Mutating a minibinder against a DUF386 domain-containing protein

The target is a DUF386 domain-containing protein from Chloroflexota.

Target sequence: MILDRLENSARYEFLGKRFARAFELLKTGNLTAKEAGNYEVGGTKLYYMVQNYTTKPKEERRFESHRIYADIQVVFSGREAMGLTQVTGLEVQNPYDNAKDIMFFETPTDYTELKMVAGEFVVLFPEEAHMPQCQWDGPAQVSKIVFKVSLED

Starting binder sequence: FAEIVRVLRELEQLEYLTRAELNLSLVANRAKQEIDATDDEGEKQRIYDKYMPKIRAAQAVVRAEQ

Folding the sequences together gives this model.
């Protein structure tokens, strides 16, 4: 997991060309001006989602992980809490669905709570589970970009 | 052009997409972006004619998985 300010993203371009391209677009692309939806950059190997939603109580959310894609998540307006933990040792709620690239887990007793604010990004890899879209300090309207960066060649 | 928007609206109702649904979403959104980028009705029609076979093929893959 990586947490940093978007202005520092150049430090992480070594992760690969798809990561470097994603950070370039996040800094220059005015992506939140687009309607909510899914947008290709390099076919299915690199795409992003424009999302607008109201945060929910964490009791209504689930821990999830992905195997094909890494996530780069950036809040542009609003506030959101995200639960974070390692996949290893979690109790499986729904087994891995290859078609959707998702697995769901029961909420563990302890986990890290990340409070996401504008100007920060998080990178999530397959070994991490995250519980997104949670309220902190009440419900908030959130505008978020999620890049899906394929780890497959 | 309402057909492309309808496809996108239907996919927006899904919380999680399959790979086939994702591919349909990406191609439909690309078509919409190209159409919206011009004010020329002739060019809009050319773009529509270019993308609709691809969109229909992607829809067929989605239906085959249901």

All structures and binding outcomes here are computer predictions, not measurements.

Step 1 is L17A. What happens to predicted binding with this mutation is that it goes down. Binder L17, in a loop, only grazes target N38, A99 and K100, and alanine keeps the last two of these. So small a change in contacts hardly explains the result, though leucine may help hold the loop in shape. The starting design remains the reference for comparison.

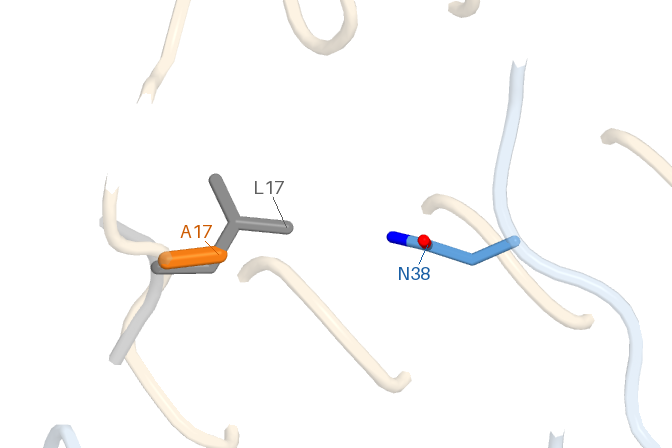
L17A near target N38, with the old side chain in gray, the new one in orange and the target in blue. Each close-up shows one of several predicted models, with close polar atoms joined by dashes; the text counts only contacts that most of the models share.

Step 2 is S25N. What it does to modelled binding is weaken it. Serine at this position in the binder's second helix hydrogen-bonds to N38, on a target strand, and so does asparagine. However, binder L22 loses its packing against N38, which suggests that the amide keeps the bond at the expense of the surrounding fit. S25 stays.

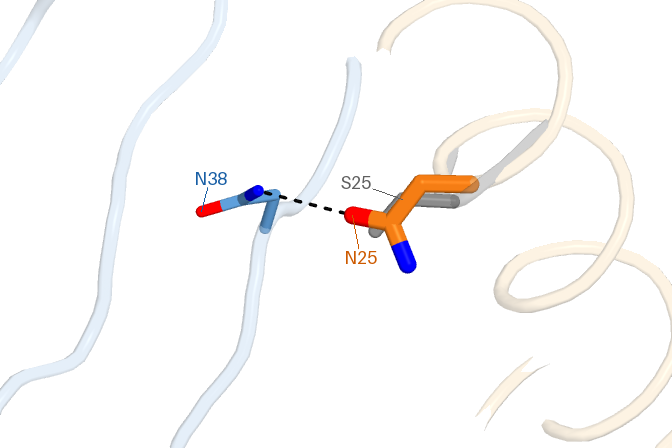
S25N beside target N38.

Step 3 is N23K. For this binder, the mutation is predicted to help binding. Binder N23, also in the second helix, only just reaches T44 in a target loop, whereas lysine rests against it. No salt bridge appears, so the gain probably comes from the longer hydrocarbon stem covering the threonine. The N23K design becomes the reference.

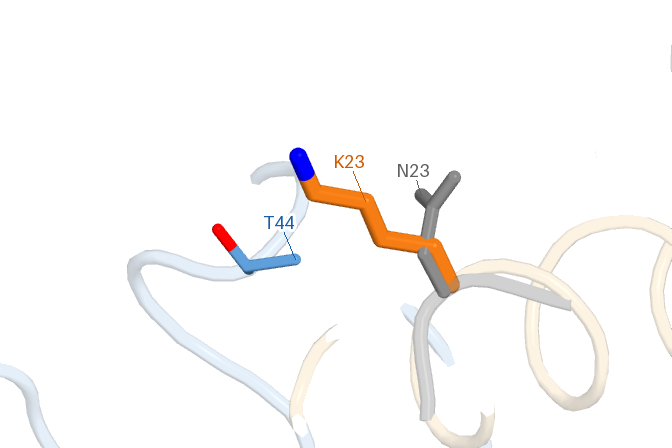
N23K beside target T44.

Step 4 is S25N/Q33A. In this binder, the pair sharply reduces predicted binding. Binder N25 again keeps the hydrogen bond to target N38. Further along the helix, Q33 lies against target Y39, but alanine makes no lasting contact, and binder N29 also comes off that ring. S25N alone cost less on the starting design, so uncovering Y39 plausibly adds to the loss, although Q33A is not tested separately. Neither mutation is kept.

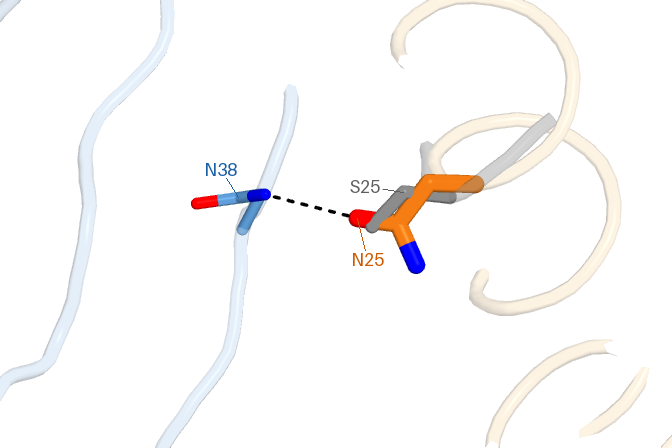
S25N, one mutation of the pair, beside target N38.

Step 5 is S25G. Taken on its own, it appears to disfavor binding in the model. Glycine gives up the hydrogen bond to target N38 and is left with only a faint contact there. It also tends to destabilize helices, and either effect could outweigh the new packing of binder E12 on target A36. The reference is unchanged.

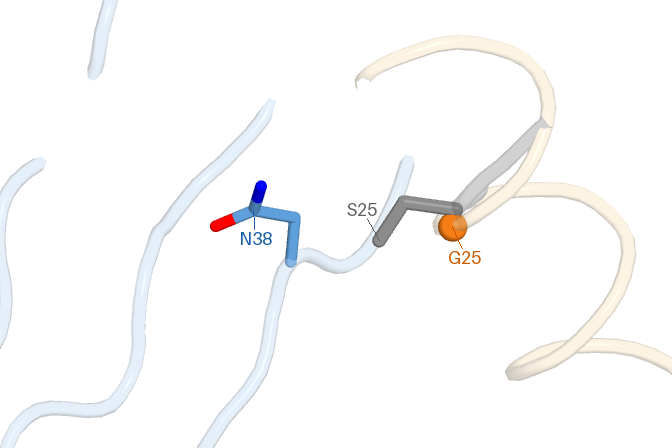
S25G beside target N38.

Step 6 is Y16R. After this mutation, the binder is predicted to bind far more loosely. Y16, in the binder's loop, hydrogen-bonds to target E64 and packs against E64, I102 and F104. With arginine, the complex cannot be placed reliably, so no new contacts can be read. Arginine might in principle pair with E64, but a flexible, charged side chain is probably a poor substitute for a ring on the hydrophobic I102 and F104. Y16 stays.

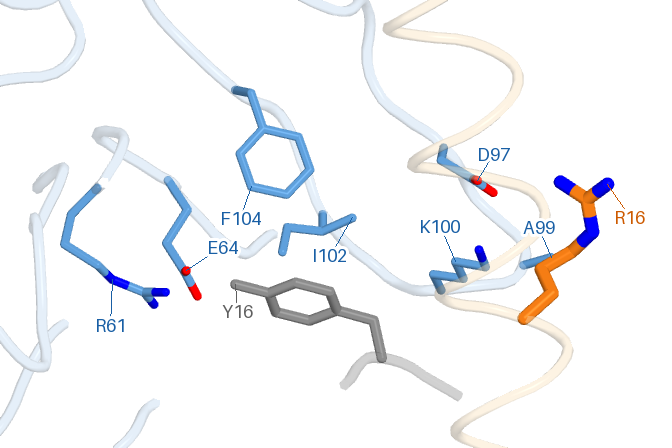
Y16R overlaid on the reference pose, with target R61, E64, D97, A99, K100, I102 and F104.

Step 7 is L22N. What happens to computed binding here is that it drops. Binder L22, in the second helix, packs against target N38 and Y47. Asparagine still meets Y47 and forms a hydrogen bond to N38, but binder S25 loses its own bond to that residue. One hydrogen bond is thus traded for another, while the Y47 ring gets a polar neighbor that likely suits it less well than leucine. The mutation is dropped.

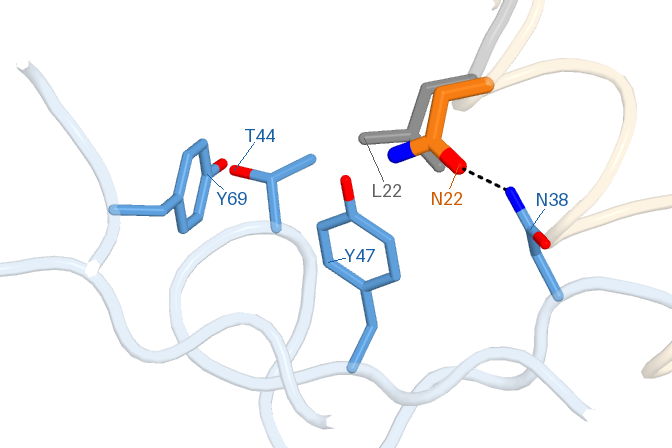
L22N among target N38, T44, Y47 and Y69.

Step 8 is T18V. What this does to predicted binding is weaken it greatly. T18, in the binder's loop, sits against A99 and K100 of a target loop, and the valine variant has no trustworthy placement on the target. The two side chains are nearly the same shape, so the contacts alone do not explain this. A threonine just ahead of a helix often caps it through its hydroxyl, and valine could not do that job. T18 stays.

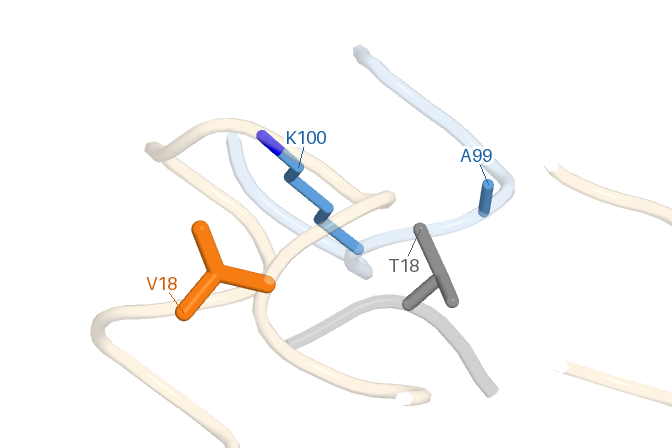
T18V overlaid on the reference pose, with target A99 and K100.

Step 9 is Y16M/K32D. For this binder, the combination is predicted to hinder binding severely. Binder M16 packs on target K100, I102 and F104 but loses both the hydrogen bond and the packing with E64. In the second helix, D32 gives up the salt bridge that K32 makes with target E35, and its charge now matches the glutamate's. The salt bridge from binder E15 to target R61 disappears too. The loss cannot be assigned to either mutation, and both are discarded.

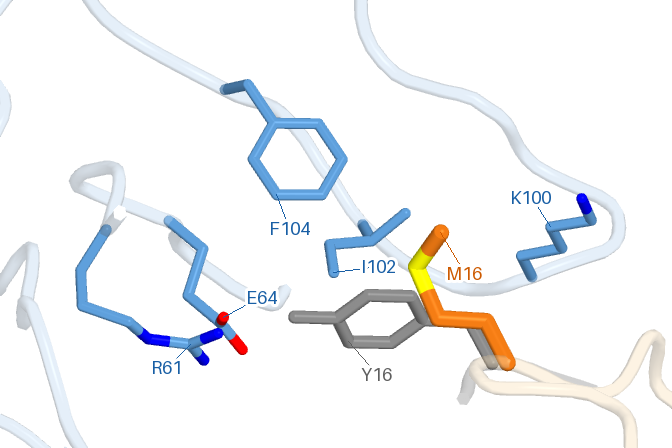
Y16M among target R61, E64, K100, I102 and F104.

Step 10 is S25Y. In this binder, it boosts predicted binding. The serine's hydrogen bond to target N38 gives way to tyrosine packing over G37 and N38. Glycine has no side chain, so it leaves a stretch of strand open for a flat ring to cover. That cover seems to be worth more than the bond, and neither asparagine nor glycine at binder position 25 provides it. The gain comes even though binder E15 loses its salt bridge to target R61 and binder Y16 no longer packs on target E64. The reference now carries N23K/S25Y.

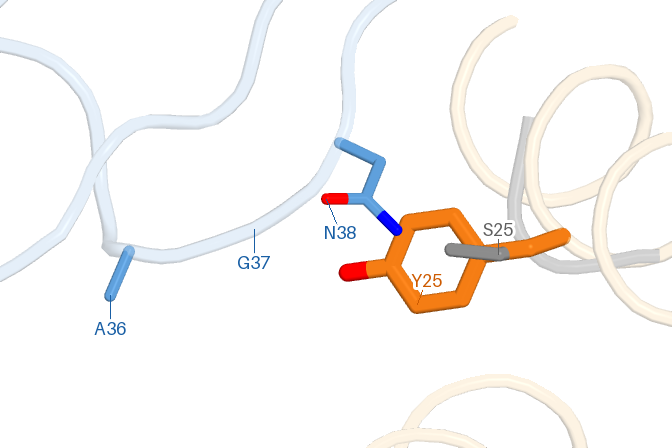
S25Y beside target A36, G37 and N38.

Step 11 is T18V, this time on the new reference. Taken on its own, it appears to strongly disfavor binding in the model. Binder T18 still rests on target A99 and K100, and with valine the position of the binder is again uncertain. Tyrosine at position 25 does not compensate, which fits a local need for threonine's hydroxyl without proving it. T18 is retained.

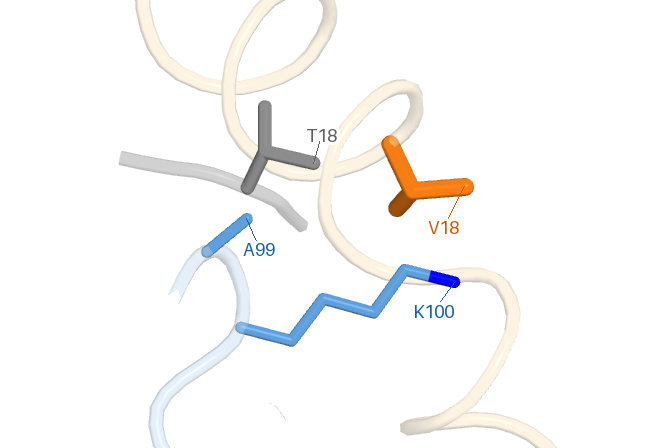
T18V laid onto the pose of the N23K/S25Y design, with target A99 and K100.

Step 12 is R9H. After this mutation, the binder is expected to bind much as before. R9, in the binder's first helix, forms a salt bridge with target E35, while histidine has no persistent contact with the target. The bridge seems dispensable, perhaps because binder K32 also pairs with E35. With no clear gain, R9 stays.

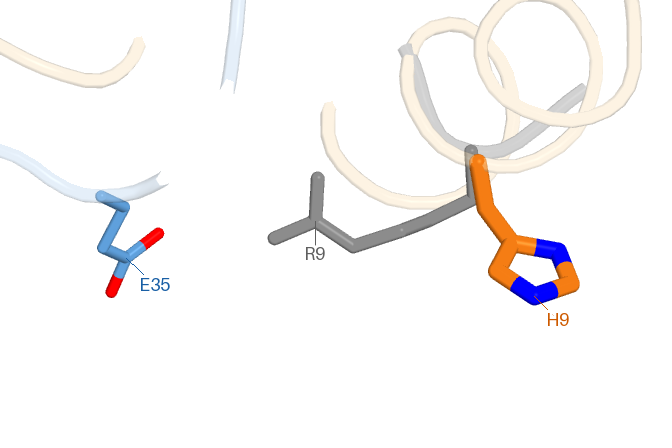
R9H near target E35.

Step 13 is N29R. What happens to predicted binding is that it stays about level. Binder N29, in the second helix, hydrogen-bonds to the backbone of target N38 and packs on Y39. Arginine keeps the Y39 contact, bonds to the backbone of A36 instead and adds a salt bridge to E35. That glutamate already has binder partners, so another may bring too little to repay the cost of ordering a long side chain. N29 stays.

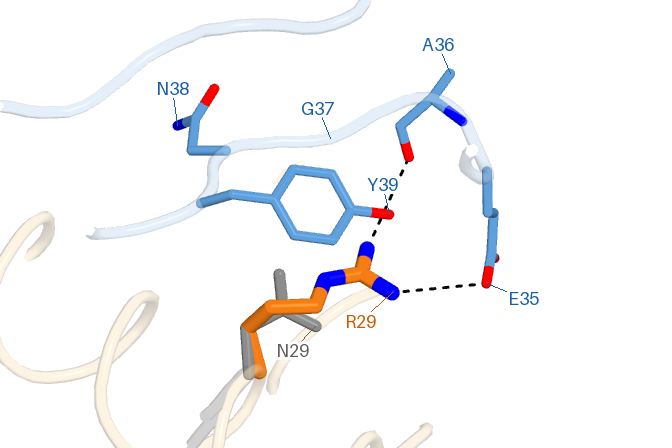
N29R beside target E35, A36, G37, N38 and Y39.

Step 14 is K23Y. What it does to modelled binding is leave it roughly as is. Tyrosine packs against target T44 just as lysine does. Together with step 3, this suggests that binder position 23 needs enough reach to cover T44 and does not depend on a positive charge. The reference keeps K23.

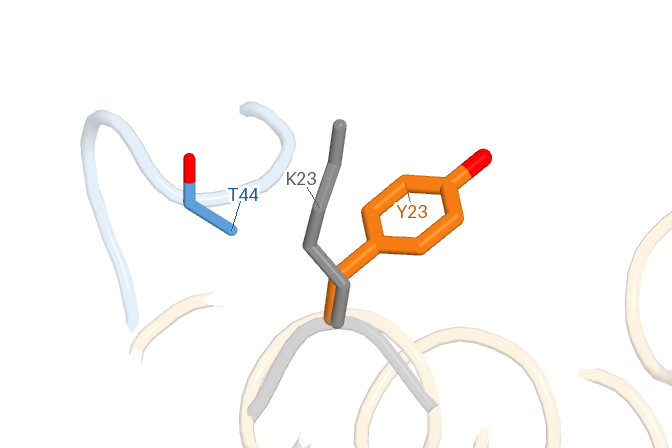
K23Y beside target T44.

Step 15 is L17N/Q33R. For this binder, the pair is predicted to hinder binding heavily. Binder N17 makes the same light contacts with target N38, A99 and K100 as leucine. Binder R33 still lies on target Y39 but brings a positive charge close to target K34, and binder N29 loses its packing on Y39. Charge repulsion is a plausible cause. So is the loss of a hydrophobic residue at 17, given the result with L17A, and this step cannot separate the two. Neither is carried forward.

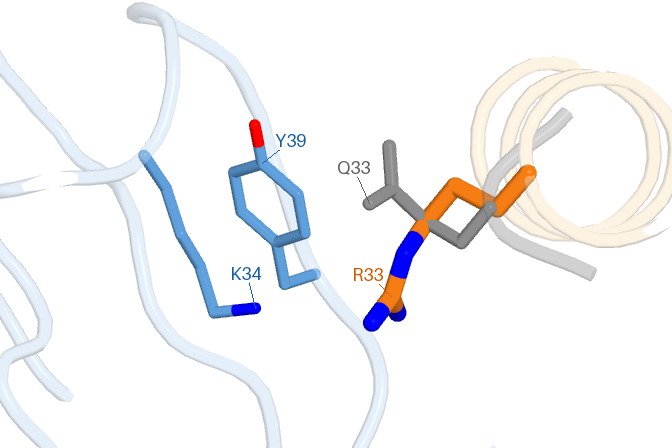
Q33R beside target K34 and Y39.

Step 16 is Y16G/T18S. In this binder, the two mutations greatly reduce predicted binding. Glycine abandons the tyrosine's packing on target I102 and F104 and only brushes K100. Serine keeps the threonine's contact with target A99 but not with K100. Binder E15 gains a hydrogen bond to K100 involving the backbone, which seems little return for the lost packing. Serine retains a hydroxyl, but paired with Y16G it cannot show whether that is enough at position 18. The reference stands.

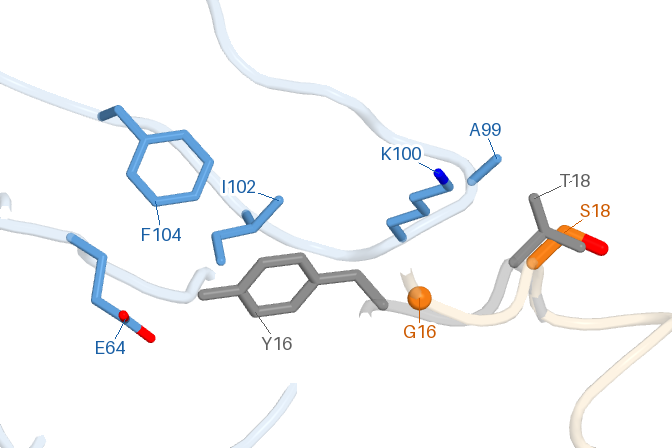
Y16G/T18S among target E64, A99, K100, I102 and F104.

Step 17 is L17M/L22I. Taken together, these appear to favor binding in the model. Binder M17 lightly touches target N38 and K100 and no longer reaches A99. Binder I22 packs on target Y47 as leucine does, while binder N29 loses its packing on target Y39. These contacts do not account for the gain, and neither mutation can be credited alone. Both positions stay hydrophobic, so a subtly better fit is possible. This design becomes the reference.

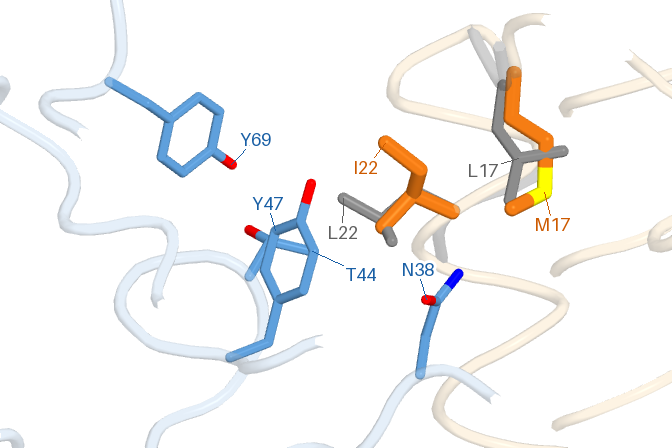
L17M/L22I with target N38, T44, Y47 and Y69.

The best design overall carries L17M/L22I/N23K/S25Y. It is predicted to bind far better than the starting design, and its interface is modelled with confidence.

Final binder sequence: FAEIVRVLRELEQLEYMTRAEIKLYLVANRAKQEIDATDDEGEKQRIYDKYMPKIRAAQAVVRAEQ

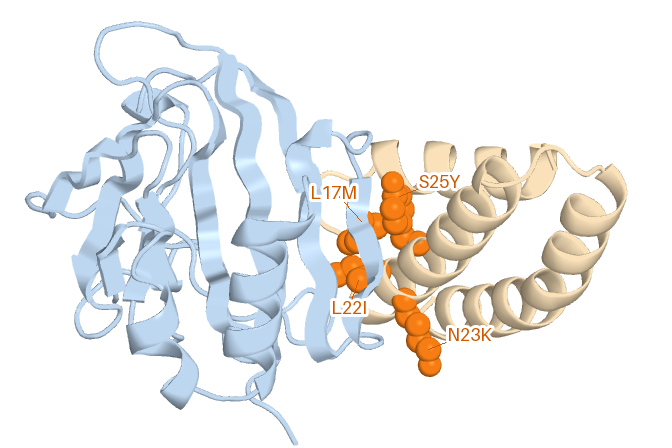
The whole final complex, with the target in pale blue, the binder in pale orange and the side chains that differ from the start as orange spheres.

The predictions favor a binder that holds this target with both a loop and the helix after it. In the loop, they favor tyrosine at binder position 16, against target I102 and F104, and threonine at 18, against target A99 and K100. Position 17 makes little contact, yet seems to prefer a sizeable hydrophobic residue such as leucine or methionine. Binder R19 packs on target I68 and hydrogen-bonds to the backbone of N98 and A99, though it is never mutated here.

Along the helix, the predictions mainly favor covering the target's surface. Binder position 22 suits leucine or isoleucine against target Y47, position 23 a long or large side chain against target T44, and position 25 a tyrosine over target G37 and N38. Binder L26, also untested, spans target N38, Y39, E40, T44 and Y47. Polar residues complete the interface: binder N29 bonds to the backbone of target N38, binder R30 and K32 pair with target E40 and E35, and binder Q33 rests on target Y39.

The predictions argue against arginine at binder position 16, alanine at 17, valine at 18, asparagine at 22, and asparagine or glycine at 25. With less certainty, since the evidence comes from paired mutations, they also discourage other non-aromatic residues at 16, an acid facing target E35, a positive charge near target K34 and leaving target Y39 uncovered. An extra salt bridge to target E35 brings no clear predicted benefit.